# Designing a minibinder against a CBS domain-containing protein

The binder covers a mostly helical surface of its target, a CBS domain-containing protein, where hydrophobic side chains lie among charged and polar ones. The binder itself is a helical miniprotein of 66 residues.

Target sequence: MTRVPITPLIRTQYLTLAPETPIRRATALLVESREAVAPVLHDDGQMVGLLTQKDCFRSALHASYYREWTGNVSDHMSRTVVFADANDDLIKLAEMFLAYPHRILPVCDAEQLVGLVHRSDILTELVRLG

Starting binder sequence: MTMEEAAREFAQKVAEGTATDEELEEFLKRLHEFYYENGADELRALLEQFFSEELVDLFIFFVETQ

Predicted complex (target, then binder):
Amino acid sequence: MTRVPITPLIRTQYLTLAPETPIRRATALLVESREAVAPVLHDDGQMVGLLTQKDCFRSALHASYYREWTGNVSDHMSRTVVFADANDDLIKLAEMFLAYPHRILPVCDAEQLVGLVHRSDILTELVRLG
Amino acid sequence: MTMEEAAREFAQKVAEGTATDEELEEFLKRLHEFYYENGADELRALLEQFFSEELVDLFIFFVETQ
């Protein structure tokens, strides 16, 4: 068995947001940090959602129509979040990226966020090993 | 349809509050194609004719992070 762990591919430096952060500020933070997504964490570190570029576009389009940004991250974030398990292997992650339209997945260990994994890193590793 | 015509049409939908998720996705695909062929500076110059600075920043961010 050539199980390849994903642990070295887990990125641990990334933007996180609080649910009460105003959505305009959160959008600016994503742009400034060049992050495509940001996990939304409660005070205790529990991930309660994910803010994506699509969420930011939808809030920005609403702001253009109303001529005002309204609401917080919790009002706009995705609450049904697909995540990988820290114990998943490379092939499992490849299958997940084929099954879902996401380029980045949060990685959890025992229901705690431990990082993000990017499709491009999975693909690069598959090419390297092939 | 030219990228300028597409931007004008989408901007009208944004101004009217009628832009759908599907229309946004289609517009983003056209932006990505234009960016690939022309680069960020030309895309920004085009988008600034039709959209707020904040929306332009988001569009550029999207195409640069794909």
């Amino acid at each position: 068995m050539t199980r390849v762990p994903i642990t070295p591919l887990i990125r641990t430096q990334y933007l996180t947001l609080a649910p009460e952060t105003p959505i305009r500020r959160a959008t600016a933070l994503l742009v400034e940090s060049r992050e495509a997504v940001a996990p939304v964490l409660h005070d205790d570190g529990q991930m309660v959602g994910l803010l994506t570029q699509k969420d930011c576009f939808r809030s920005a389009l609403h702001a253009s129509y109303y001529r005002e940004w309204t609401g917080n991250v919790s009002d706009h974030m995705s609450r049904t979040v697909v995540f990988a398990d820290a114990n998943d292997d490379l092939i499992k992650l490849a299958e997940m990226f084929l099954a879902y339209p996401h380029r980045i997945l949060p990685v959890c260990d025992a229901e705690q966020l431990v990082g993000l994994v990017h499709r491009s890193d999975i693909l690069t590793e598959l090419v390297r090993l092939g | 349809m030219t990228m300028e015509e597409a931007a004008r049409e989408f901007a009208q939908k944004v101004a009217e509050g009628t832009a759908t998720d599907e229309e946004l996705e289609e517009f983003l695909k056209r932006l990505h194609e234009f960016y690939y062929e022309n680069g960020a500076d030309e895309l920004r110059a085009l988008l600034e004719q039709f959209f707020s600075e904040e929306l332009v920043d988001l569009f550029i961010f999207f195409v640069e992070t794909q």

All structures and outcomes here are a model's predictions, plausible but unverified by measurement. Each step makes one change to the incumbent, the best design so far, and is judged against it.

Step 1. Q: Binder Leu28, in helix 2, rests against target Phe57. Would changing leucine 28 to isoleucine tighten or loosen the grip on the target? A: Loosen it, and by a lot, the model predicts. The variant has no reliable placement on the target. Isoleucine is the same size as leucine but branches nearer the backbone, which may suit both the helix and the packing less well. Leu28 stays.

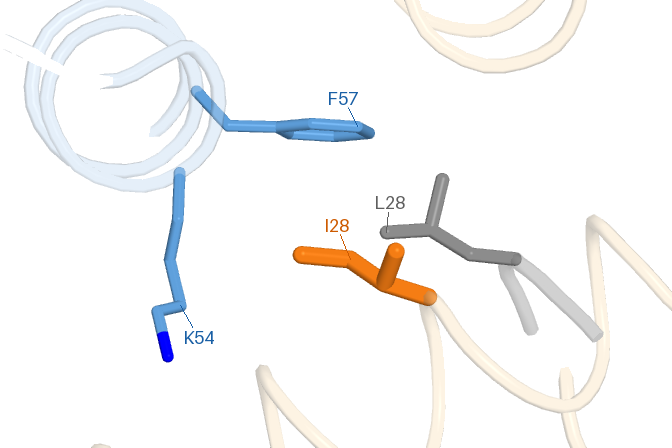
Leucine 28 to isoleucine near target Lys54 and Phe57, with the old side chain in gray, the new one in orange and target residues in blue. In every panel, a dashed line is a polar contact in that particular model; the text counts only contacts that most of the models share.

Step 2. Q: Answer with up, down, or flat: how does changing the same binder residue beside target Phe57, leucine 28 to valine, affect binding? A: Down, in the prediction. Again the model cannot place the binder with confidence. Valine shares isoleucine's early branch, suggesting that this position needs leucine's shape as well as its hydrophobicity. The change is dropped.

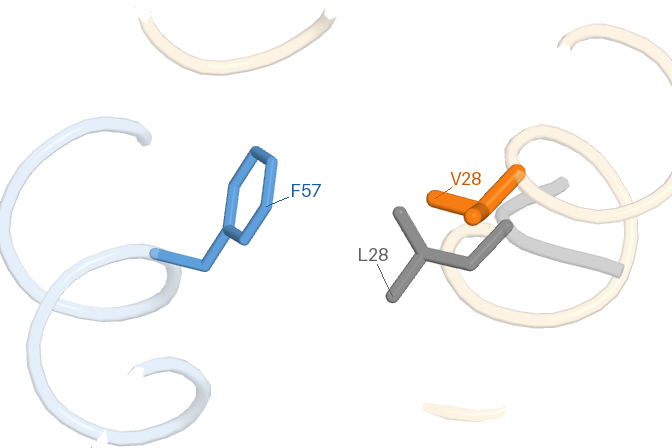
Leucine 28 to valine, beside target Phe57.

Step 3. Q: Binder Leu58, in helix 4, nestles against target Thr27, Cys56 and Phe57. How would you describe the impact on binding of changing leucine 58 to lysine? A: Strongly negative, most likely. No dependable bound structure emerges. Burying a charge in this largely nonpolar spot is probably costly, and the incumbent stands.

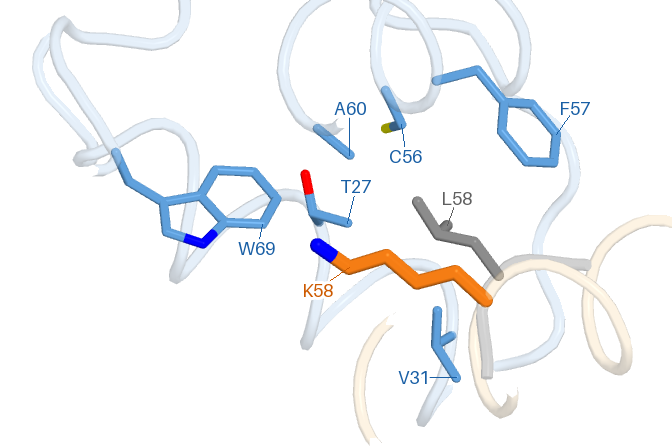
Leucine 58 to lysine, with the variant laid onto the earlier design's pose, among target Thr27, Val31, Cys56, Phe57, Ala60 and Trp69.

Step 4. Q: Binder Ala19 sits in a loop and has no lasting contact with the target. What do you predict for target engagement on changing alanine 19 to isoleucine? A: Probably no change in engagement. Ile19 reaches target Leu61, but the added contact brings no clear computed benefit, and the change is not kept.

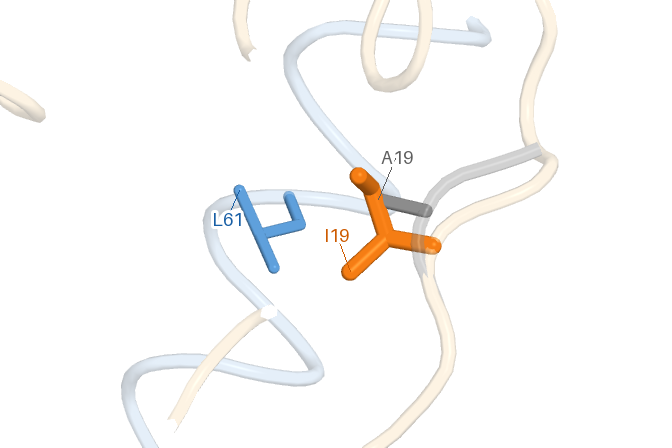
Alanine 19 to isoleucine, beside target Leu61.

Step 5. Q: Binder Glu25, in helix 2, forms a salt bridge with target Lys54. True or false: changing glutamate 25 to aspartate weakens binding? A: False; predicted binding barely shifts. Asp25 makes the same salt bridge, perhaps because the flexible lysine accommodates a shorter partner. The incumbent keeps Glu25.

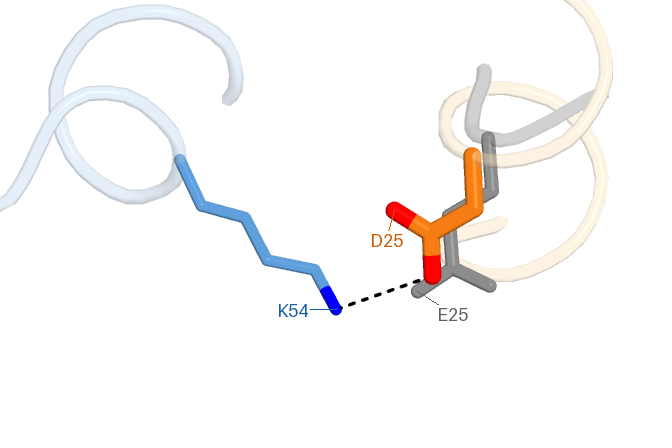
Glutamate 25 to aspartate, beside target Lys54.

Step 6. Q: Binder Phe61, in helix 4, lies across target Leu30, Val31, Arg34, Glu35 and Gln53. Would changing phenylalanine 61 to asparagine tighten or loosen the grip? A: Tighten it, by a large predicted margin. Asn61 still touches target Val31 and forms hydrogen bonds with Gln53 and the backbone of Glu35. A small amide probably satisfies polar groups that the ring can only cover. This variant becomes the incumbent.

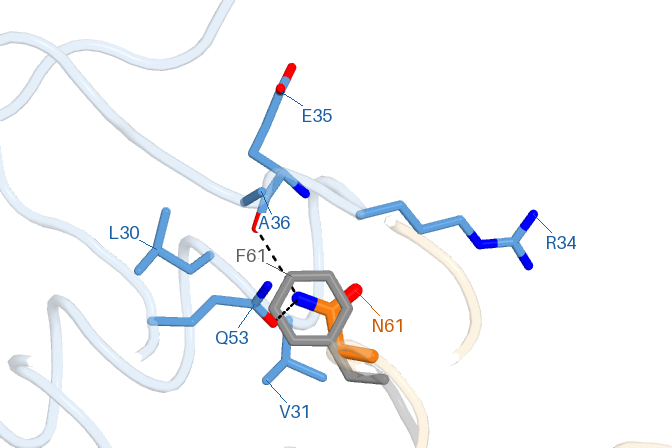
Phenylalanine 61 to asparagine, among target Leu30, Val31, Arg34, Glu35, Ala36 and Gln53.

Step 7. Q: Binder Phe62, in helix 4, leans on target Gln53 and Phe57 and has a backbone hydrogen bond to Gln53. Up, down, or flat: how does changing phenylalanine 62 to tyrosine affect binding? A: Flat, as modelled. Tyr62 keeps those contacts, so the ring seems to do the work while the hydroxyl adds little. Phe62 remains.

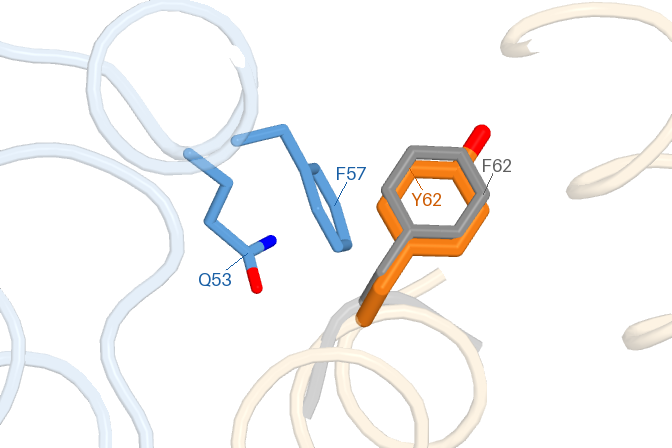
Phenylalanine 62 to tyrosine, beside target Gln53 and Phe57.

Step 8. Q: Binder Leu24, in helix 2, touches target Phe57 and Leu61. How would you describe the impact on binding of changing leucine 24 to lysine? A: Very negative, the model predicts. Lys24 gives up those hydrophobic contacts and brings its positive charge close to target Arg58, whose salt bridge with binder Asp21 disappears. Repulsion and lost packing probably both contribute. Leu24 is retained.

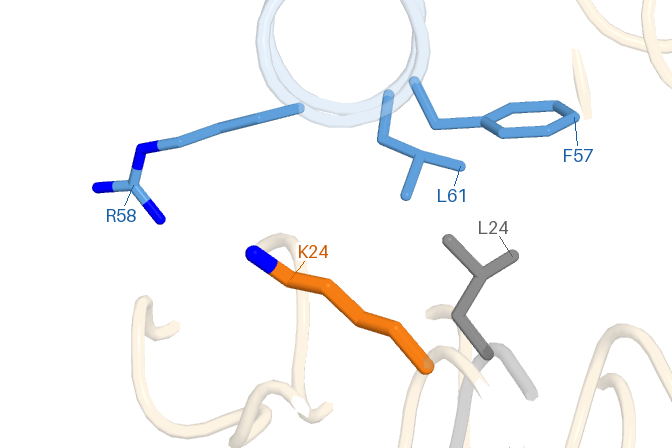
Leucine 24 to lysine, near target Phe57, Arg58 and Leu61.

Step 9. Q: Binder Glu54, in helix 4, makes a salt bridge with target Arg24. What consequence for target engagement do you predict from changing glutamate 54 to phenylalanine? A: Weaker engagement is expected. The ring settles against target Thr27 and Trp69, and binder Glu25 gains packing against target Lys54. These contacts apparently fail to repay the lost charge pair, so Glu54 stays.

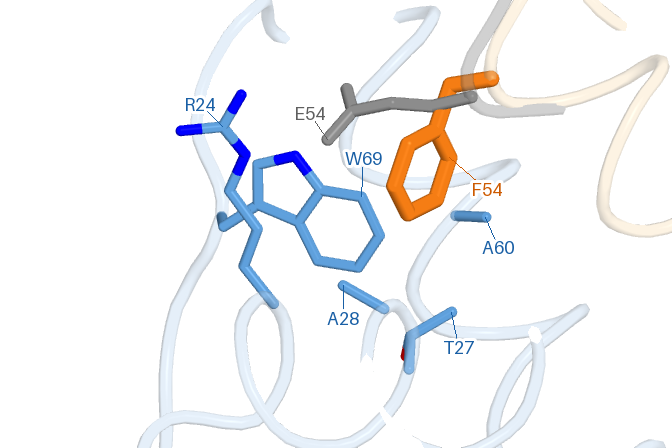
Glutamate 54 to phenylalanine, among target Arg24, Thr27, Ala28, Ala60 and Trp69.

Step 10. Q: Binder Asp57, in helix 4, only grazes target Val31. True or false: changing aspartate 57 to tyrosine weakens binding? A: True, predicted binding becomes much weaker. Tyr57 presses on target Val31, and binder Asp21, Glu25 and Thr65 gain packing against target Arg58, Lys54 and Arg34, respectively. However, binder Leu58 loses touch with target Cys56, and binder Asn61 loses its hydrogen bond to the target's Glu35 backbone. The bulky ring may nudge helix 4 out of position. The incumbent holds.

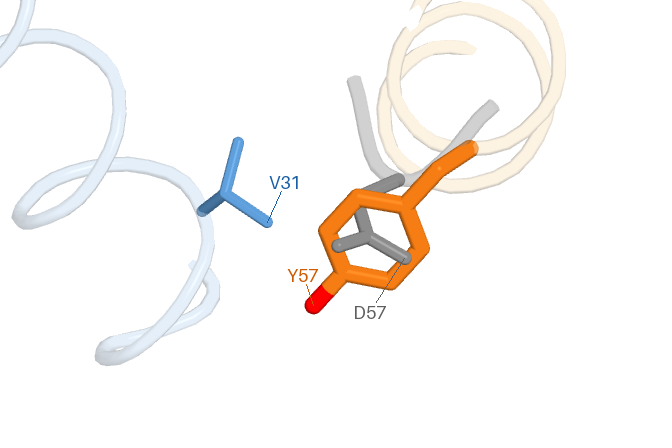
Aspartate 57 to tyrosine, beside target Val31.

Step 11. Q: Binder Leu58 sits against target Thr27, Cys56 and Phe57. Would changing leucine 58 to phenylalanine tighten or loosen the grip? A: Loosen it sharply, according to the model. Phe58 keeps those partners and also reaches target Val31, Gln53 and Ala60, while binder Thr65 gains contact with target Arg34. The contacts alone do not explain the loss, though the ring may crowd a space that fits leucine. Leu58 is kept.

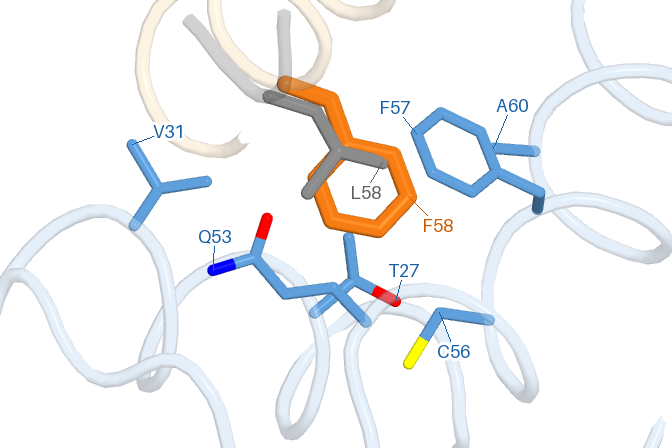
Leucine 58 to phenylalanine, among target Thr27, Val31, Gln53, Cys56, Phe57 and Ala60.

Step 12. Q: Binder Glu48, in helix 3, has no consistent partner on the target. Up, down, or flat: how does changing glutamate 48 to arginine affect binding? A: Flat, by prediction. Arg48 finds no partner either, although binder Thr65 picks up contact with target Arg34. The reversed charge is probably too far from the interface to matter, and it is not adopted.

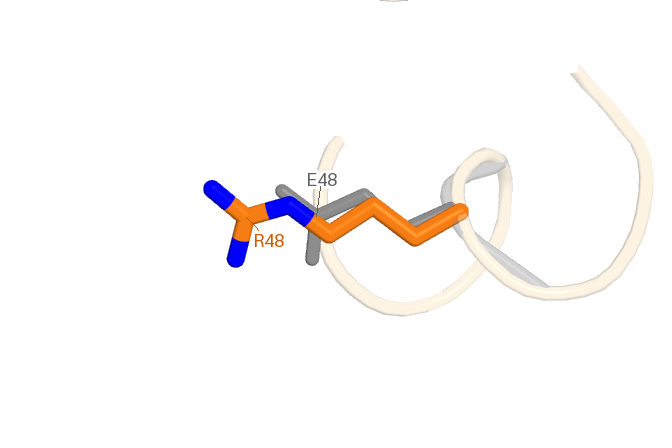
Glutamate 48 to arginine, with no target residue close enough to draw.

Step 13. Q: Binder Phe59, in helix 4, meets the ring of target Phe57. How would you describe the impact on binding of changing phenylalanine 59 to tyrosine? A: Severely negative, in the prediction. The model finds no trustworthy bound arrangement, so there are no new contacts to interpret. The added hydroxyl may be buried with neither room nor a hydrogen-bond partner. Phe59 stays.

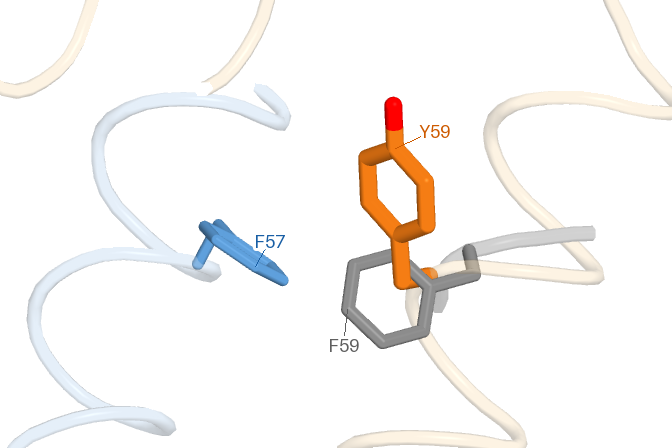
Phenylalanine 59 to tyrosine, beside target Phe57.

Step 14. Q: The binder's loop residue Ala19 still lacks a stable target contact. What do you predict for target engagement on changing alanine 19 to valine? A: Stronger engagement is expected. Val19 touches target Leu61, and binder Asn61 gains a backbone hydrogen bond to target Gln53. Isoleucine also reaches Leu61 in step 4 without a clear benefit, so the smaller valine may fit better, though the two are tried on different incumbents. The variant with Val19 is the new incumbent.

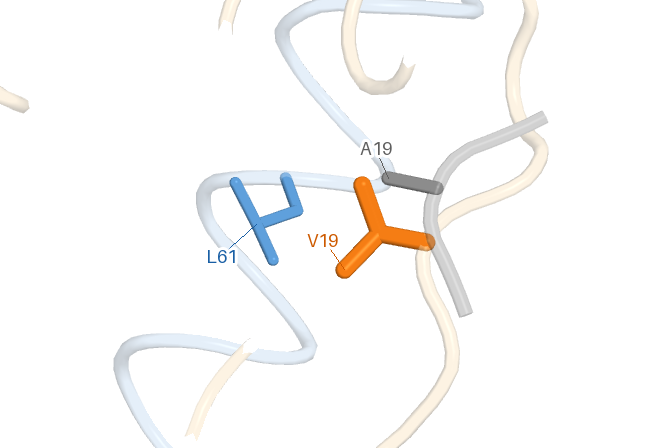
Alanine 19 to valine, beside target Leu61.

Step 15. Q: Binder Asp57 just brushes target Val31. True or false: changing aspartate 57 to alanine weakens binding? A: False; modelled binding hardly moves. Ala57 makes the same glancing contact. Taken with step 10, this suggests that the charge is dispensable here while a large ring is unwelcome. The incumbent keeps Asp57.

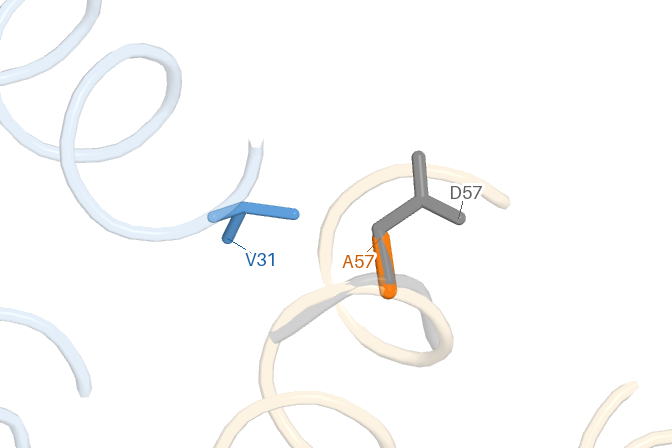
Aspartate 57 to alanine, beside target Val31.

Step 16. Q: Binder Asn61 touches target Val31 and has hydrogen bonds with Gln53 and the Glu35 backbone. Would changing asparagine 61 to phenylalanine tighten or loosen the grip? A: Loosen it greatly, the model predicts. The ring covers target Leu30, Val31, Arg34 and Gln53, but those hydrogen bonds vanish, and binder Phe62 no longer leans on target Gln53. This mirrors step 6 and supports the inference that polar pairing is worth more here than coverage. Asn61 remains.

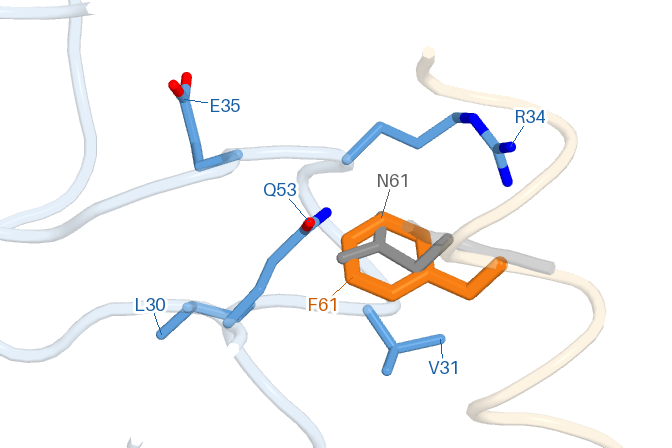
Asparagine 61 to phenylalanine, among target Leu30, Val31, Arg34, Glu35 and Gln53.

The best design overall is the incumbent from step 14, which carries phenylalanine 61 to asparagine and alanine 19 to valine. It is predicted to be far better than the starting binder, and its interface is modelled with confidence.

Final binder sequence: MTMEEAAREFAQKVAEGTVTDEELEEFLKRLHEFYYENGADELRALLEQFFSEELVDLFINFVETQ

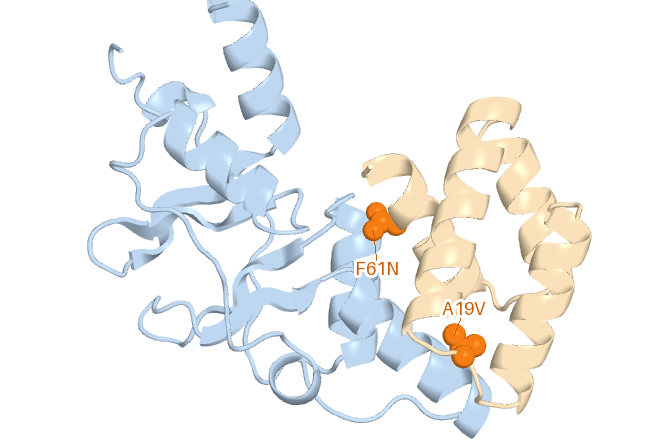
The whole final complex, with the target in pale blue, the binder in pale orange and the changed side chains, Val19 and Asn61, as orange spheres.

What does this target want from a binder? The predictions favor a closely fitted hydrophobic surface around target Phe57 and Leu61. Binder Leu24, Leu28, Leu55, Leu58, Phe59 and Phe62 surround the former, while binder Phe10, Val14 and Val19 join Leu24 and Leu55 on the latter. Leucine at binder positions 24, 28 and 58 and phenylalanine at 59 beat every replacement tried, whereas position 62 also accepts tyrosine.

Around that center, the predictions favor matched polar groups. Binder position 61 prefers asparagine, which bonds with target Gln53 and the Glu35 backbone. Acidic side chains at binder positions 21, 25 and 54 pair with target Arg58, Lys54 and Arg24, respectively, and either acid serves at 25.

On the binder, the predictions argue against lysine at 24 or 58, early branching at 28, a ring hydroxyl at 59, and aromatic bulk at 54, 57, 58 or 61, even when the larger side chain touches more of the target.